User: The target is the anti-sigma factor antagonist from an unclassified Rivularia.

Target sequence: MQTILESQKFTIVKLQNSITAANAYQIERKITTVLRENSHLNILVDLRQVEFMDSSGLMALMSSCKLAQSLQKRFSLCSVSNSLKIIIELTQLDNVFEIFESEAKYRETL

Starting nanobody, numbered sequentially along the chain: QVQLVESGGGLVQAGGSLRLSCAASESISRLLLAGWFRQAPGPEREFVATITWSKGNPYYRNSVKGRFTISRDNAKNTVYLQMNNMKPEDTAVYYCAAFARGRRSPSELDEYWGQGTQVTVSS

Structure prediction before any mutation:
């Protein structure tokens, strides 16, 4: 009888709008709730509809990434817009976050 | 204490133009990016345009591409937003912002925000 491989599922969190001090707390809570309550080891945050983040938005993602690492879960971003990509690069967070061009590219690594 | 001061707001008819200026009271150390954001009643503050301070590369919200142009003058510590072919949907308080590399961590930003200037587009 063939051994059944444990399938790794992922959870996708789709964000929209700019992520700033006005909503960063709610966004962080949404992601960290998923991290704590979902059994999936892989979490993908889809940024396709996010045009900008200020420091509060970046900190919310950093805190979520740190929680994922403490839970031994994979935290990834995808579909980062050109305007947002530049702020991630200028803050050197491209060395911290695992970033995929698209959800499709992310799925290729599972 | 760096202060950002916006000017150039006001009332304009649809199809008209305005030019916003934002001057910093002194140069900002480690400045990475400057830009414009806006807030209309109801929606949250939304991105309009940013420009990298060193190279001058601009980035725009899709709904303003081709109508708005961001520029900057490093020597005057000033960023500009030329707004052409304005629409009633552009009515908002416009805020200038500047983002500098944080002193405590390279992944942090120091943020500077102006107090905003009202732009009203009449139909």
């Amino acid at each position: 009888m063939q051994t059944i491989l444990e399938s790794q599922k992922f959870t996708i969190v789709k964000l929209q709008n700019s992520i700033t001090a006005a909503n960063a707390y709610q966004i962080e809570r949404k992601i960290t709730t998923v991290l704590r309550e979902n059994s999936h080891l892989n979490i993908l945050v889809d940024l396709r509809q996010v045009e900008f983040m200020d420091s509060s938005g970046l900190m919310a993602l950093m805190s979520s990434c740190k929680l994922a690492q403490s839970l031994q879960k994979r935290f990834s971003l995808c579909s980062v817009s050109n305007s947002l990509k530049i702020i991630i690069e200028l803050t050197q967070l491209d060395n911290v976050f695992e970033i995929f061009e698209s959800e499709a590219k992310y799925r290729e690594t599972l | 204490q760096v202060q950002l001061v916006e000017s150039g707001g006001g009332l304009v008819q649809a199809g008209g133009s305005l030019r916003l200026s934002c001057a910093a009271s002194e140069s900002i150390s480690r400045l990475l990016l400057a830009g414009w954001f806006r807030q209309a009643p109801g929606p949250e503050r939304e991105f309009v345009a940013t420009i990298t301070w060193s190279k001058g590369n601009p980035y725009y919200r899709n709904s303003v591409k081709g109508r708005f142009t961001i520029s900057r003058d490093n020597a005057k510590n000033t960023v500009y937003l030329q707004m052409n072919n304005m629409k009633p949907e552009d009515t908002a308080v416009y805020y200038c912002a500047a983002f500098a590399r944080g002193r405590r961590s390279p992944s942090e930003l120091d943020e500077y925000w102006g107090q905003g200037t009202q732009v009203t587009v009449s139909s």

Model: Every structure and change in binding described here is predicted rather than measured.

User: What does Phe99→Leu do in the binder's CDR3 loop?

Model: Predicted affinity decreases sharply, so the parent sequence stays. Phe99 rests against the target's Phe52, whereas the leucine mutant cannot be placed reliably on the target. A smaller, nonaromatic side chain probably cannot replace the contact between two rings.

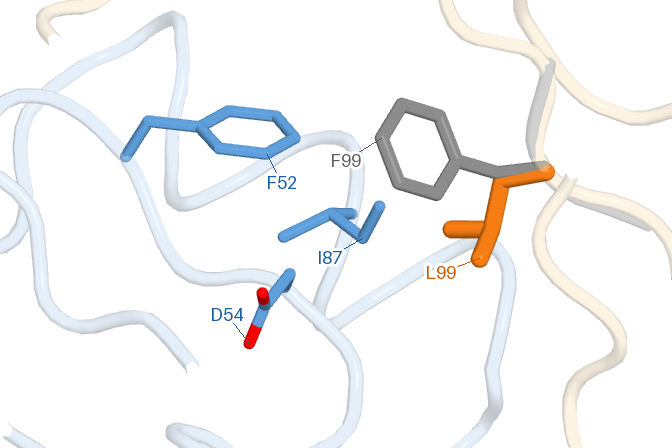
Phe99→Leu overlaid on the parent's pose, with the old side chain gray, the new one orange, and target Phe52, Asp54 and Ile87 blue. In every panel, a dashed line is a polar contact in that particular model; only those that persist from model to model count as bonds in the text.

User: What about Thr52→Val in CDR2 with Ser107→Ile in CDR3?

Model: Computed binding goes down, and neither swap is kept. Ile107 extends serine's contact with target Leu93 to Met59 and Met62, but Val52 only grazes target Ile86, which threonine packs against. The binder's Glu111 also loses its hydrogen bond to the target's Ser55 backbone. Such losses may outweigh the added hydrophobic contact.

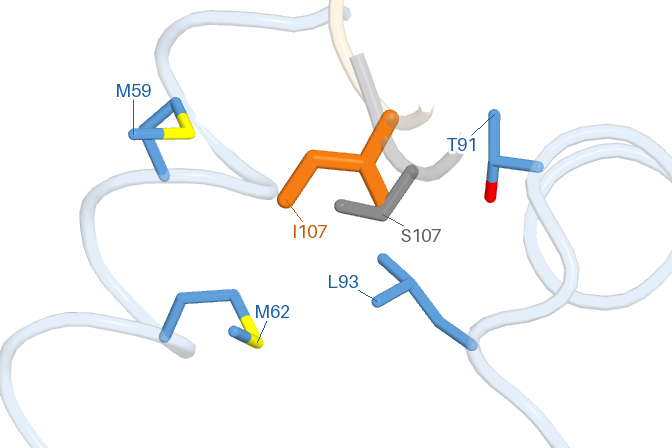
Ser107→Ile beside target Met59, Met62, Thr91 and Leu93.

User: And Tyr59→Arg in CDR2?

Model: This mutant comes out far behind in the prediction and is dropped. Tyrosine lies against target Asn82, Ser83 and Ile86, while arginine yields no dependable complex. A flexible, charged side chain may fit poorly against these uncharged helix residues.

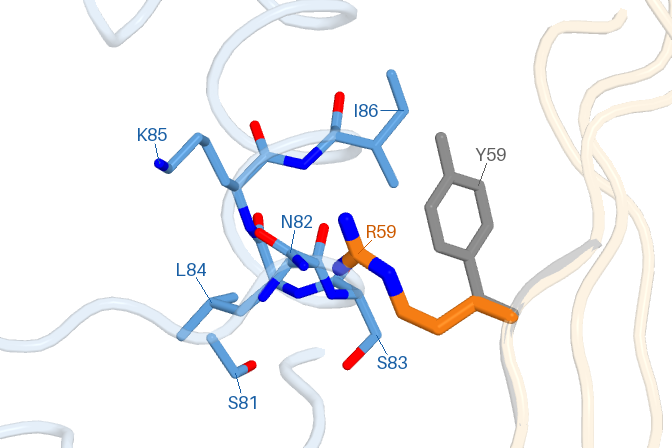
Tyr59→Arg overlaid on the parent's pose, with target residues Ser81 through Ile86.

User: How does Leu109→Ile in CDR3 fare?

Model: Computed binding goes down steeply, so leucine stays. It nestles among target Ser55, Leu58, Ile87 and Thr91, and with isoleucine the binder's placement becomes uncertain. The two are equal in size, which suggests that shape matters here: isoleucine branches closer to the backbone.

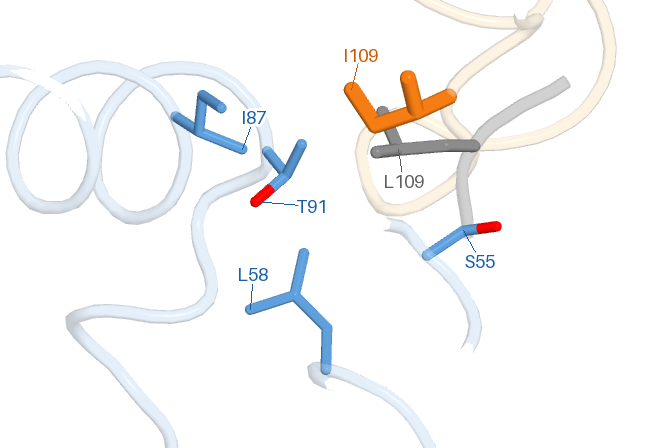
Leu109→Ile among target Ser55, Leu58, Ile87 and Thr91.

User: What happens with Leu32→Ile in CDR1, plus Ser54→Lys and Pro58→Thr in CDR2?

Model: Predicted affinity decreases greatly, and the parent sequence is unchanged. Of the original residues, only Leu32 has a steady target partner, Leu90. Reshaping that hydrophobic contact could be costly, but the mutant has no trustworthy bound structure, and any of the swaps could be responsible.

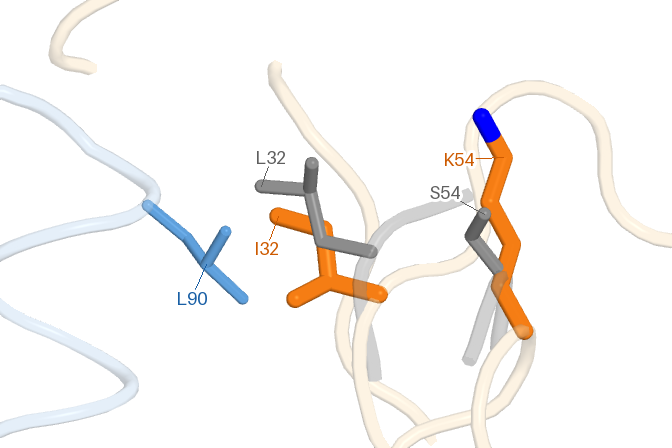
Leu32→Ile and Ser54→Lys, shown with target Leu90.

User: Suppose the binder takes Leu33→Ile in CDR1, along with Tyr59→Phe and Ser107→Val?

Model: It comes out far behind in the prediction, and all three are discarded. In the parent, Leu33 brushes target Phe52, Ile87 and Leu90, Tyr59 meets the target helix around Ser83, and Ser107 touches target Leu93. The swaps remove two hydroxyls and add branching near the backbone, but without a reliable complex their effects cannot be traced.

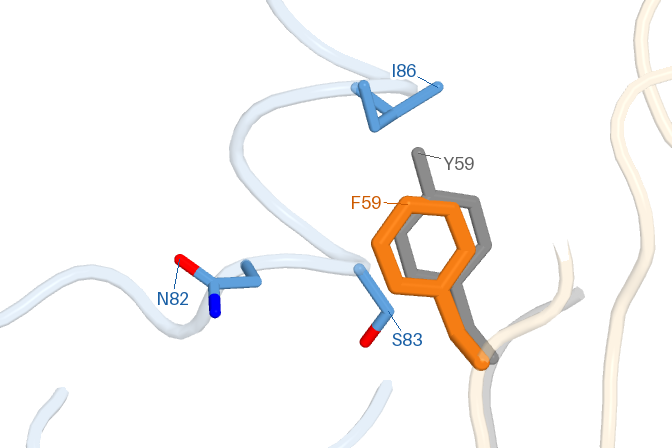
Tyr59→Phe beside target Asn82, Ser83 and Ile86.

User: What about Leu32→Trp, Ser107→Trp and, in CDR3, Glu111→Lys?

Model: Computed binding goes down heavily, so none is carried forward. Glu111 hydrogen-bonds to the side chain and backbone of target Ser55, and lysine cannot take over as an acceptor. The tryptophans might also crowd target Leu90 and Leu93. Both are inferences, since the mutant's position on the target is unresolved.

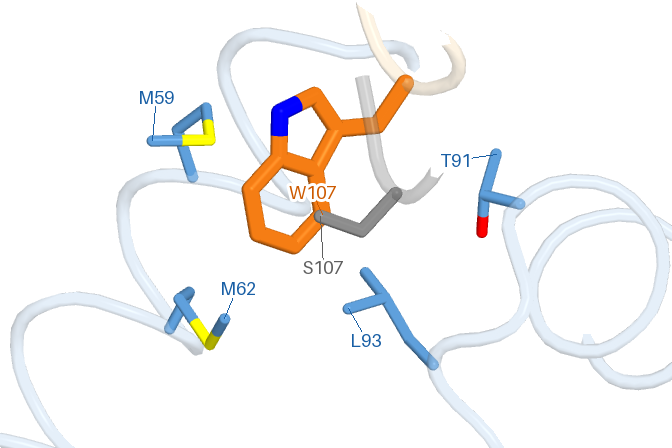
Ser107→Trp with target Met59, Met62, Thr91 and Leu93.

User: How about Pro58→Ala, Tyr59→Gln and Glu111→Asp?

Model: Predicted affinity increases, and this mutant becomes the parent sequence. The shorter Asp111 keeps both hydrogen bonds to target Ser55 and now packs against it, though it remains near the like charge of target Asp54. Gln59 holds on to target Asn82 and Ser83 but gives up Ile86, and Ala58, like proline, makes no lasting contact.

Elsewhere, binder Thr50 gains target Phe52 and binder Phe99 gains target Asp54, while binder Thr52 leaves target Ile86. A closer fit along the target's stretch from Phe52 to Ser55 may explain the gain, but no single swap can be credited.

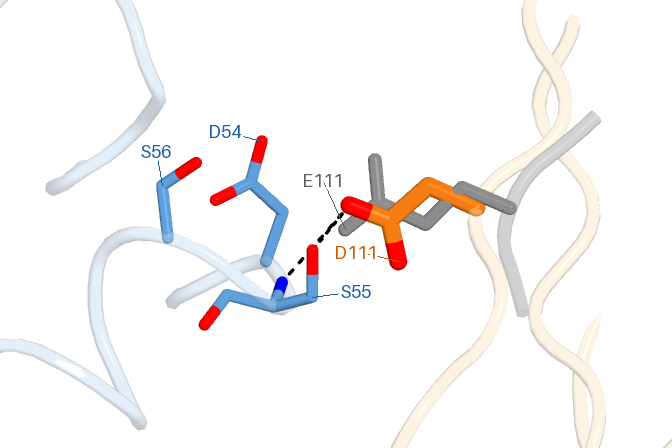
Glu111→Asp beside target Asp54, Ser55 and Ser56.

User: What do Ser29→Pro in CDR1 and Arg104→Gly in CDR3 do?

Model: Computed binding goes up, and both join the parent sequence. Neither position touches the target consistently before or after, so contacts do not explain the result. Proline restricts a backbone and glycine frees it, which makes a change in loop shape one possibility.

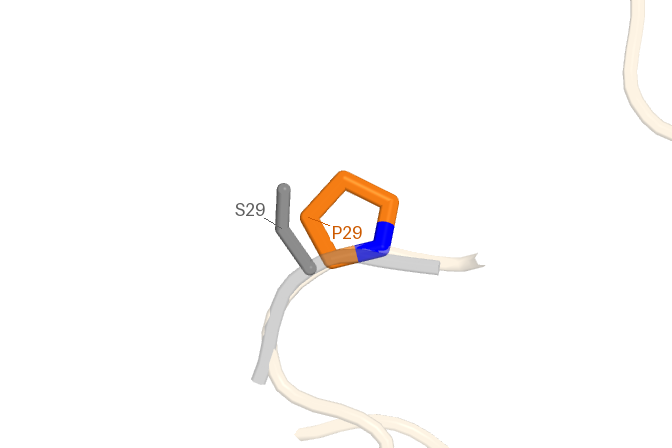
Ser29→Pro, with no target residue near enough to draw.

User: And Ser107→Phe together with Asp111→Gly?

Model: The pair comes out far behind in the prediction and is not kept. Phe107 retains target Leu93 and adds Met59, but Gly111 gives up aspartate's hydrogen bonds to target Ser55. The binder's Leu33, Phe47 and Thr50 also come away from target Phe52. The extra hydrophobic contact apparently cannot compensate.

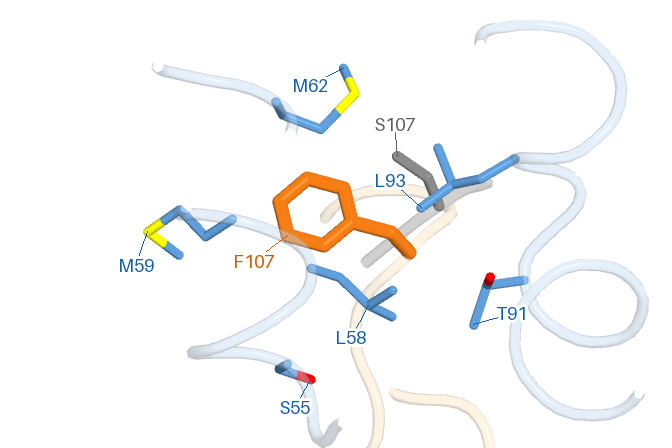
Ser107→Phe with target residues including Met59, Met62 and Leu93.

User: What follows from Phe99→Trp, Arg101→Asn and Ser107→Asn, all in CDR3?

Model: Predicted affinity decreases sharply, leaving the parent sequence in place. There, Phe99 meets target Phe52 and Asp54, Arg101 hydrogen-bonds to the target's Leu90 backbone, and Ser107 touches target Leu93. The mutant has no clear docking arrangement. Tryptophan may be too bulky, or Asn101 too short to reach, but the swaps are not tested separately.

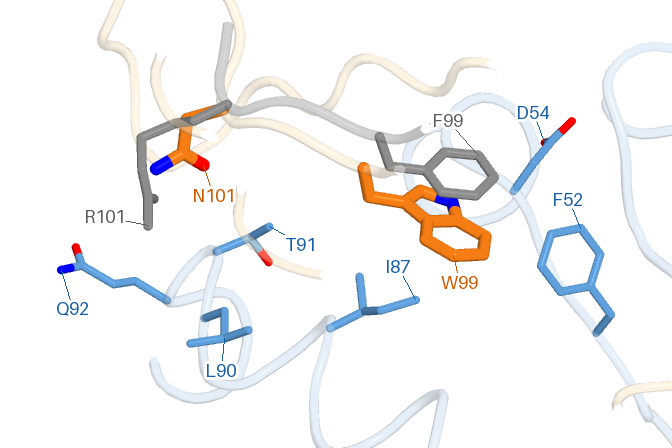
Phe99→Trp and Arg101→Asn with target residues including Phe52, Asp54 and Leu90.

User: How does Pro29→Phe combine with Phe99→Leu?

Model: Computed binding goes far down, and both are set aside. Pro29 has no regular target partner, whereas Phe99 lies against target Phe52 and Asp54. As with Phe99→Leu alone, no credible complex emerges, so losing that ring is a likely cause, although position 29 may contribute.

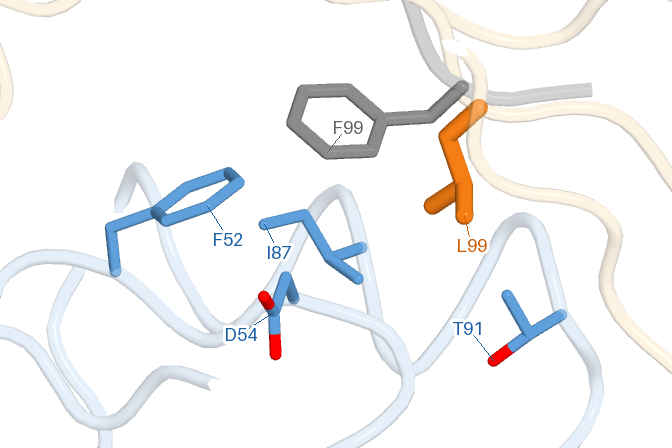
Phe99→Leu beside target Phe52, Asp54, Ile87 and Thr91.

User: What about Leu32→Met with Thr50→Ala in CDR2?

Model: This mutant comes out far behind in the prediction, so the parent sequence holds. The binder shifts on the target: Met32 meets target Thr91 and Gln92 instead of Leu90, and Ala50 loses target Phe52 and only skims Leu90. Binder Leu33 also leaves target Phe52 and Ile87. New contacts, including a hydrogen bond from binder Glu44 to target Ser18, seem a poor exchange for the original packing.

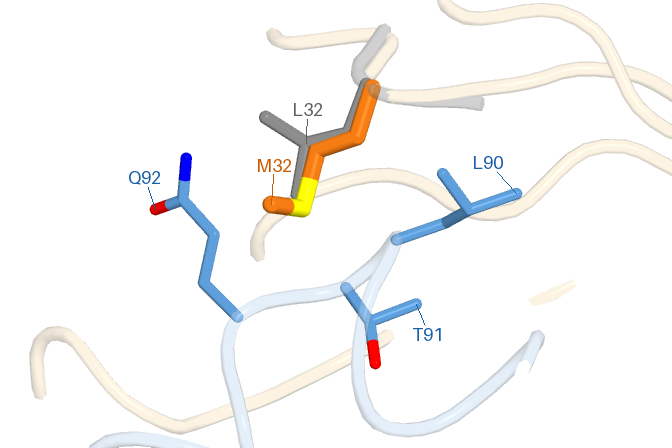
Leu32→Met with target Leu90, Thr91 and Gln92, the parent binder overlaid on the mutant's pose.

User: What does Asp111→Gly do by itself?

Model: Predicted affinity decreases greatly, and aspartate stays. Glycine has no side chain to hydrogen-bond with target Ser55, and binder Leu33 and Thr50 lose target Phe52. A new backbone hydrogen bond from binder Leu109 to target Ser55 does not rescue it. Aspartate's bonds appear to be worth more than any relief from repulsion by target Asp54.

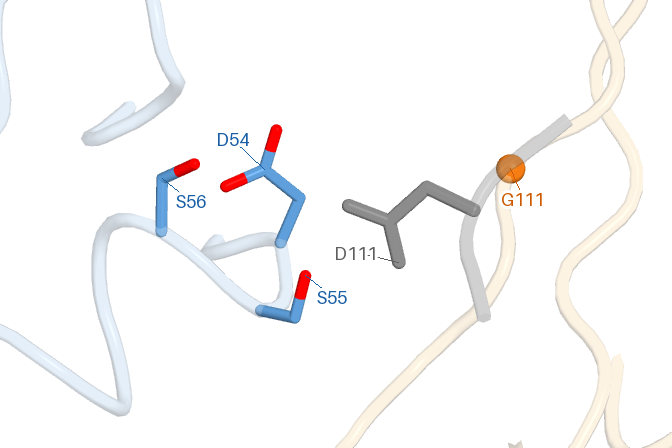
Asp111→Gly beside target Asp54, Ser55 and Ser56.

User: And Asp111→Asn?

Model: Computed binding again goes down steeply, and the swap is dropped. Asparagine is about the same size but neutral, and the mutant cannot be docked with confidence. Target Ser55 lies at the start of a helix, where exposed backbone NH groups often favor a carboxylate. The charge may therefore help, even beside target Asp54.

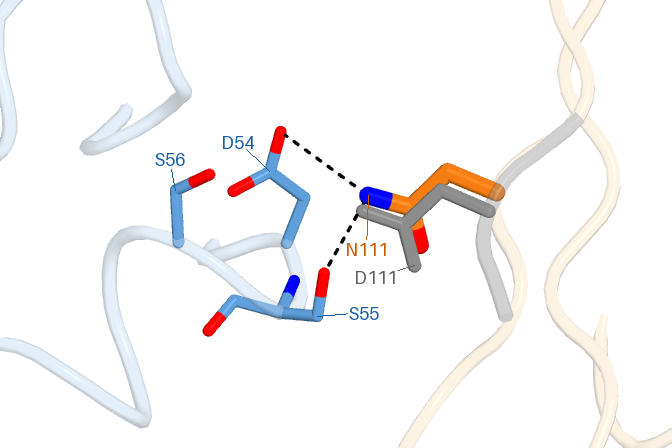
Asp111→Asn beside target Asp54, Ser55 and Ser56.

User: How does Ser107→His fare?

Model: It comes out ahead in the prediction and enters the parent sequence. Serine touches only target Leu93, whereas histidine also reaches Gln92 and Val96 and hydrogen-bonds to the target's Thr91 backbone. The binder's framework Glu44 gains a hydrogen bond to target Asn17 as well. A ring that can both pack and hydrogen-bond seems to suit this partly polar, partly hydrophobic patch.

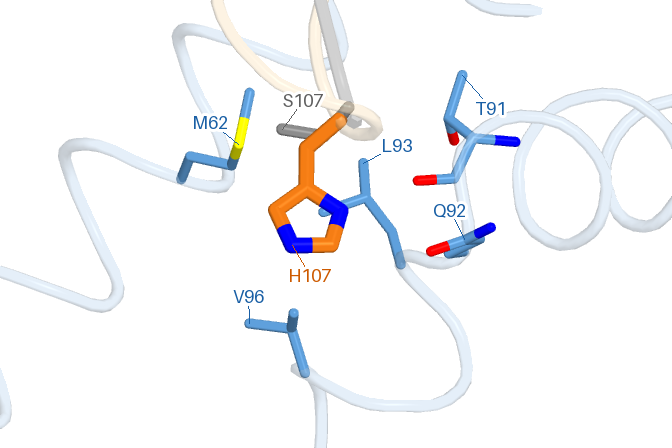
Ser107→His among target Met62, Thr91, Gln92, Leu93 and Val96.

User: What happens with Gln59→Leu, Leu109→Met and Asp111→Tyr?

Model: Predicted affinity decreases sharply, and none is retained. The swaps remove the amide beside target Asn82 and Ser83, reshape the side chain against target Leu58 and Ile87, and replace the carboxylate at target Ser55. The new contacts are uncertain, though the single swaps at 111 suggest that losing aspartate could be enough.

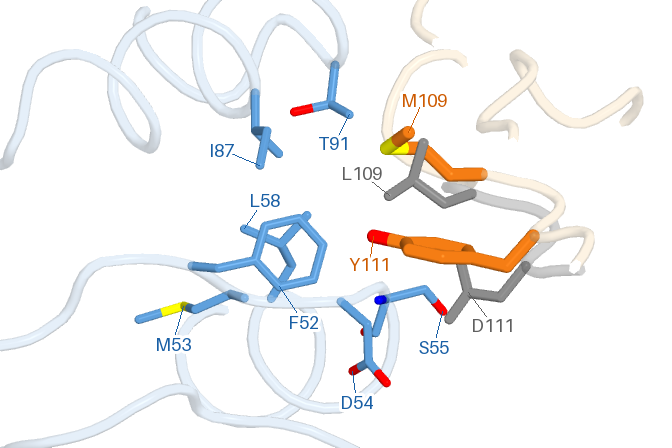
Leu109→Met and Asp111→Tyr with target residues including Asp54, Ser55, Leu58 and Ile87.

User: And His107→Met with Leu109→His?

Model: Computed binding goes down by a wide margin, so the parent sequence stands. Methionine cannot reproduce histidine's hydrogen bond to the target's Thr91 backbone, and His109 puts a polar ring where leucine meets target Leu58 and Ile87. Either could hurt, and the modelled complex is too uncertain to tell which.

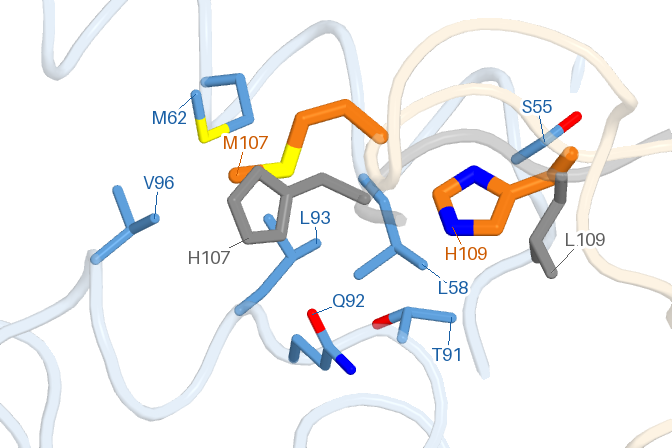
His107→Met and Leu109→His with target residues including Leu58, Thr91 and Leu93.

User: Which design is best overall?

Model: The one carrying Ser29→Pro, Pro58→Ala, Tyr59→Gln, Arg104→Gly, Ser107→His and Glu111→Asp. It comes out far ahead of the start in the prediction, with a confidently modelled interface.

Final sequence: QVQLVESGGGLVQAGGSLRLSCAASESIPRLLLAGWFRQAPGPEREFVATITWSKGNAQYRNSVKGRFTISRDNAKNTVYLQMNNMKPEDTAVYYCAAFARGRGSPHELDDYWGQGTQVTVSS

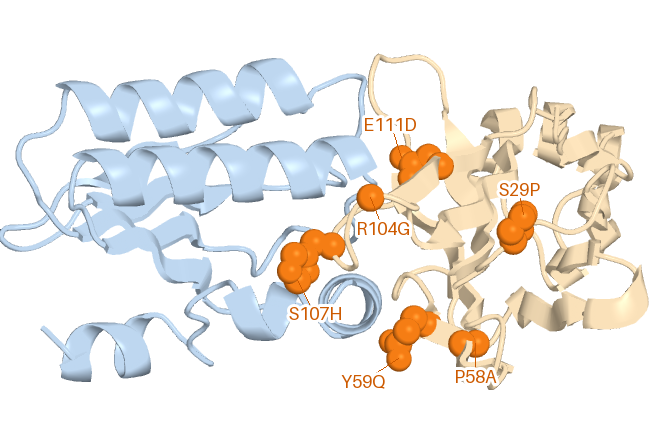
The whole final complex, with the target pale blue, the binder pale orange and side chains that differ from the start as orange spheres.

User: What does this target want from a binder?

Model: The predictions favor closely fitted hydrophobic packing, supported by hydrogen bonds to the target's backbone. The clearest preferences lie in CDR3: phenylalanine at 99 against target Phe52, leucine at 109 against target Leu58 and Ile87, a carboxylate at 111 for target Ser55, and histidine at 107 for the target patch from Thr91 to Val96.

Around these, the favored design covers target Phe52 with Leu33, Phe37, Phe47 and Thr50, meets target Leu90 with Leu32 and Arg101, and forms a salt bridge from Arg61 to target Glu51. Its neutral, polar Gln59 lies against target Asn82 and Ser83. The individual value of these contacts is less certain.

The predictions argue against leucine at 99, isoleucine at 109, arginine at 59, and glycine or asparagine at 111. Mutants with purely hydrophobic side chains at 107 also fall behind in computed binding, though always alongside other swaps. Above all, the predictions favor preserving shape and hydrogen bonds, even when a swap looks conservative or would remove a nearby like charge.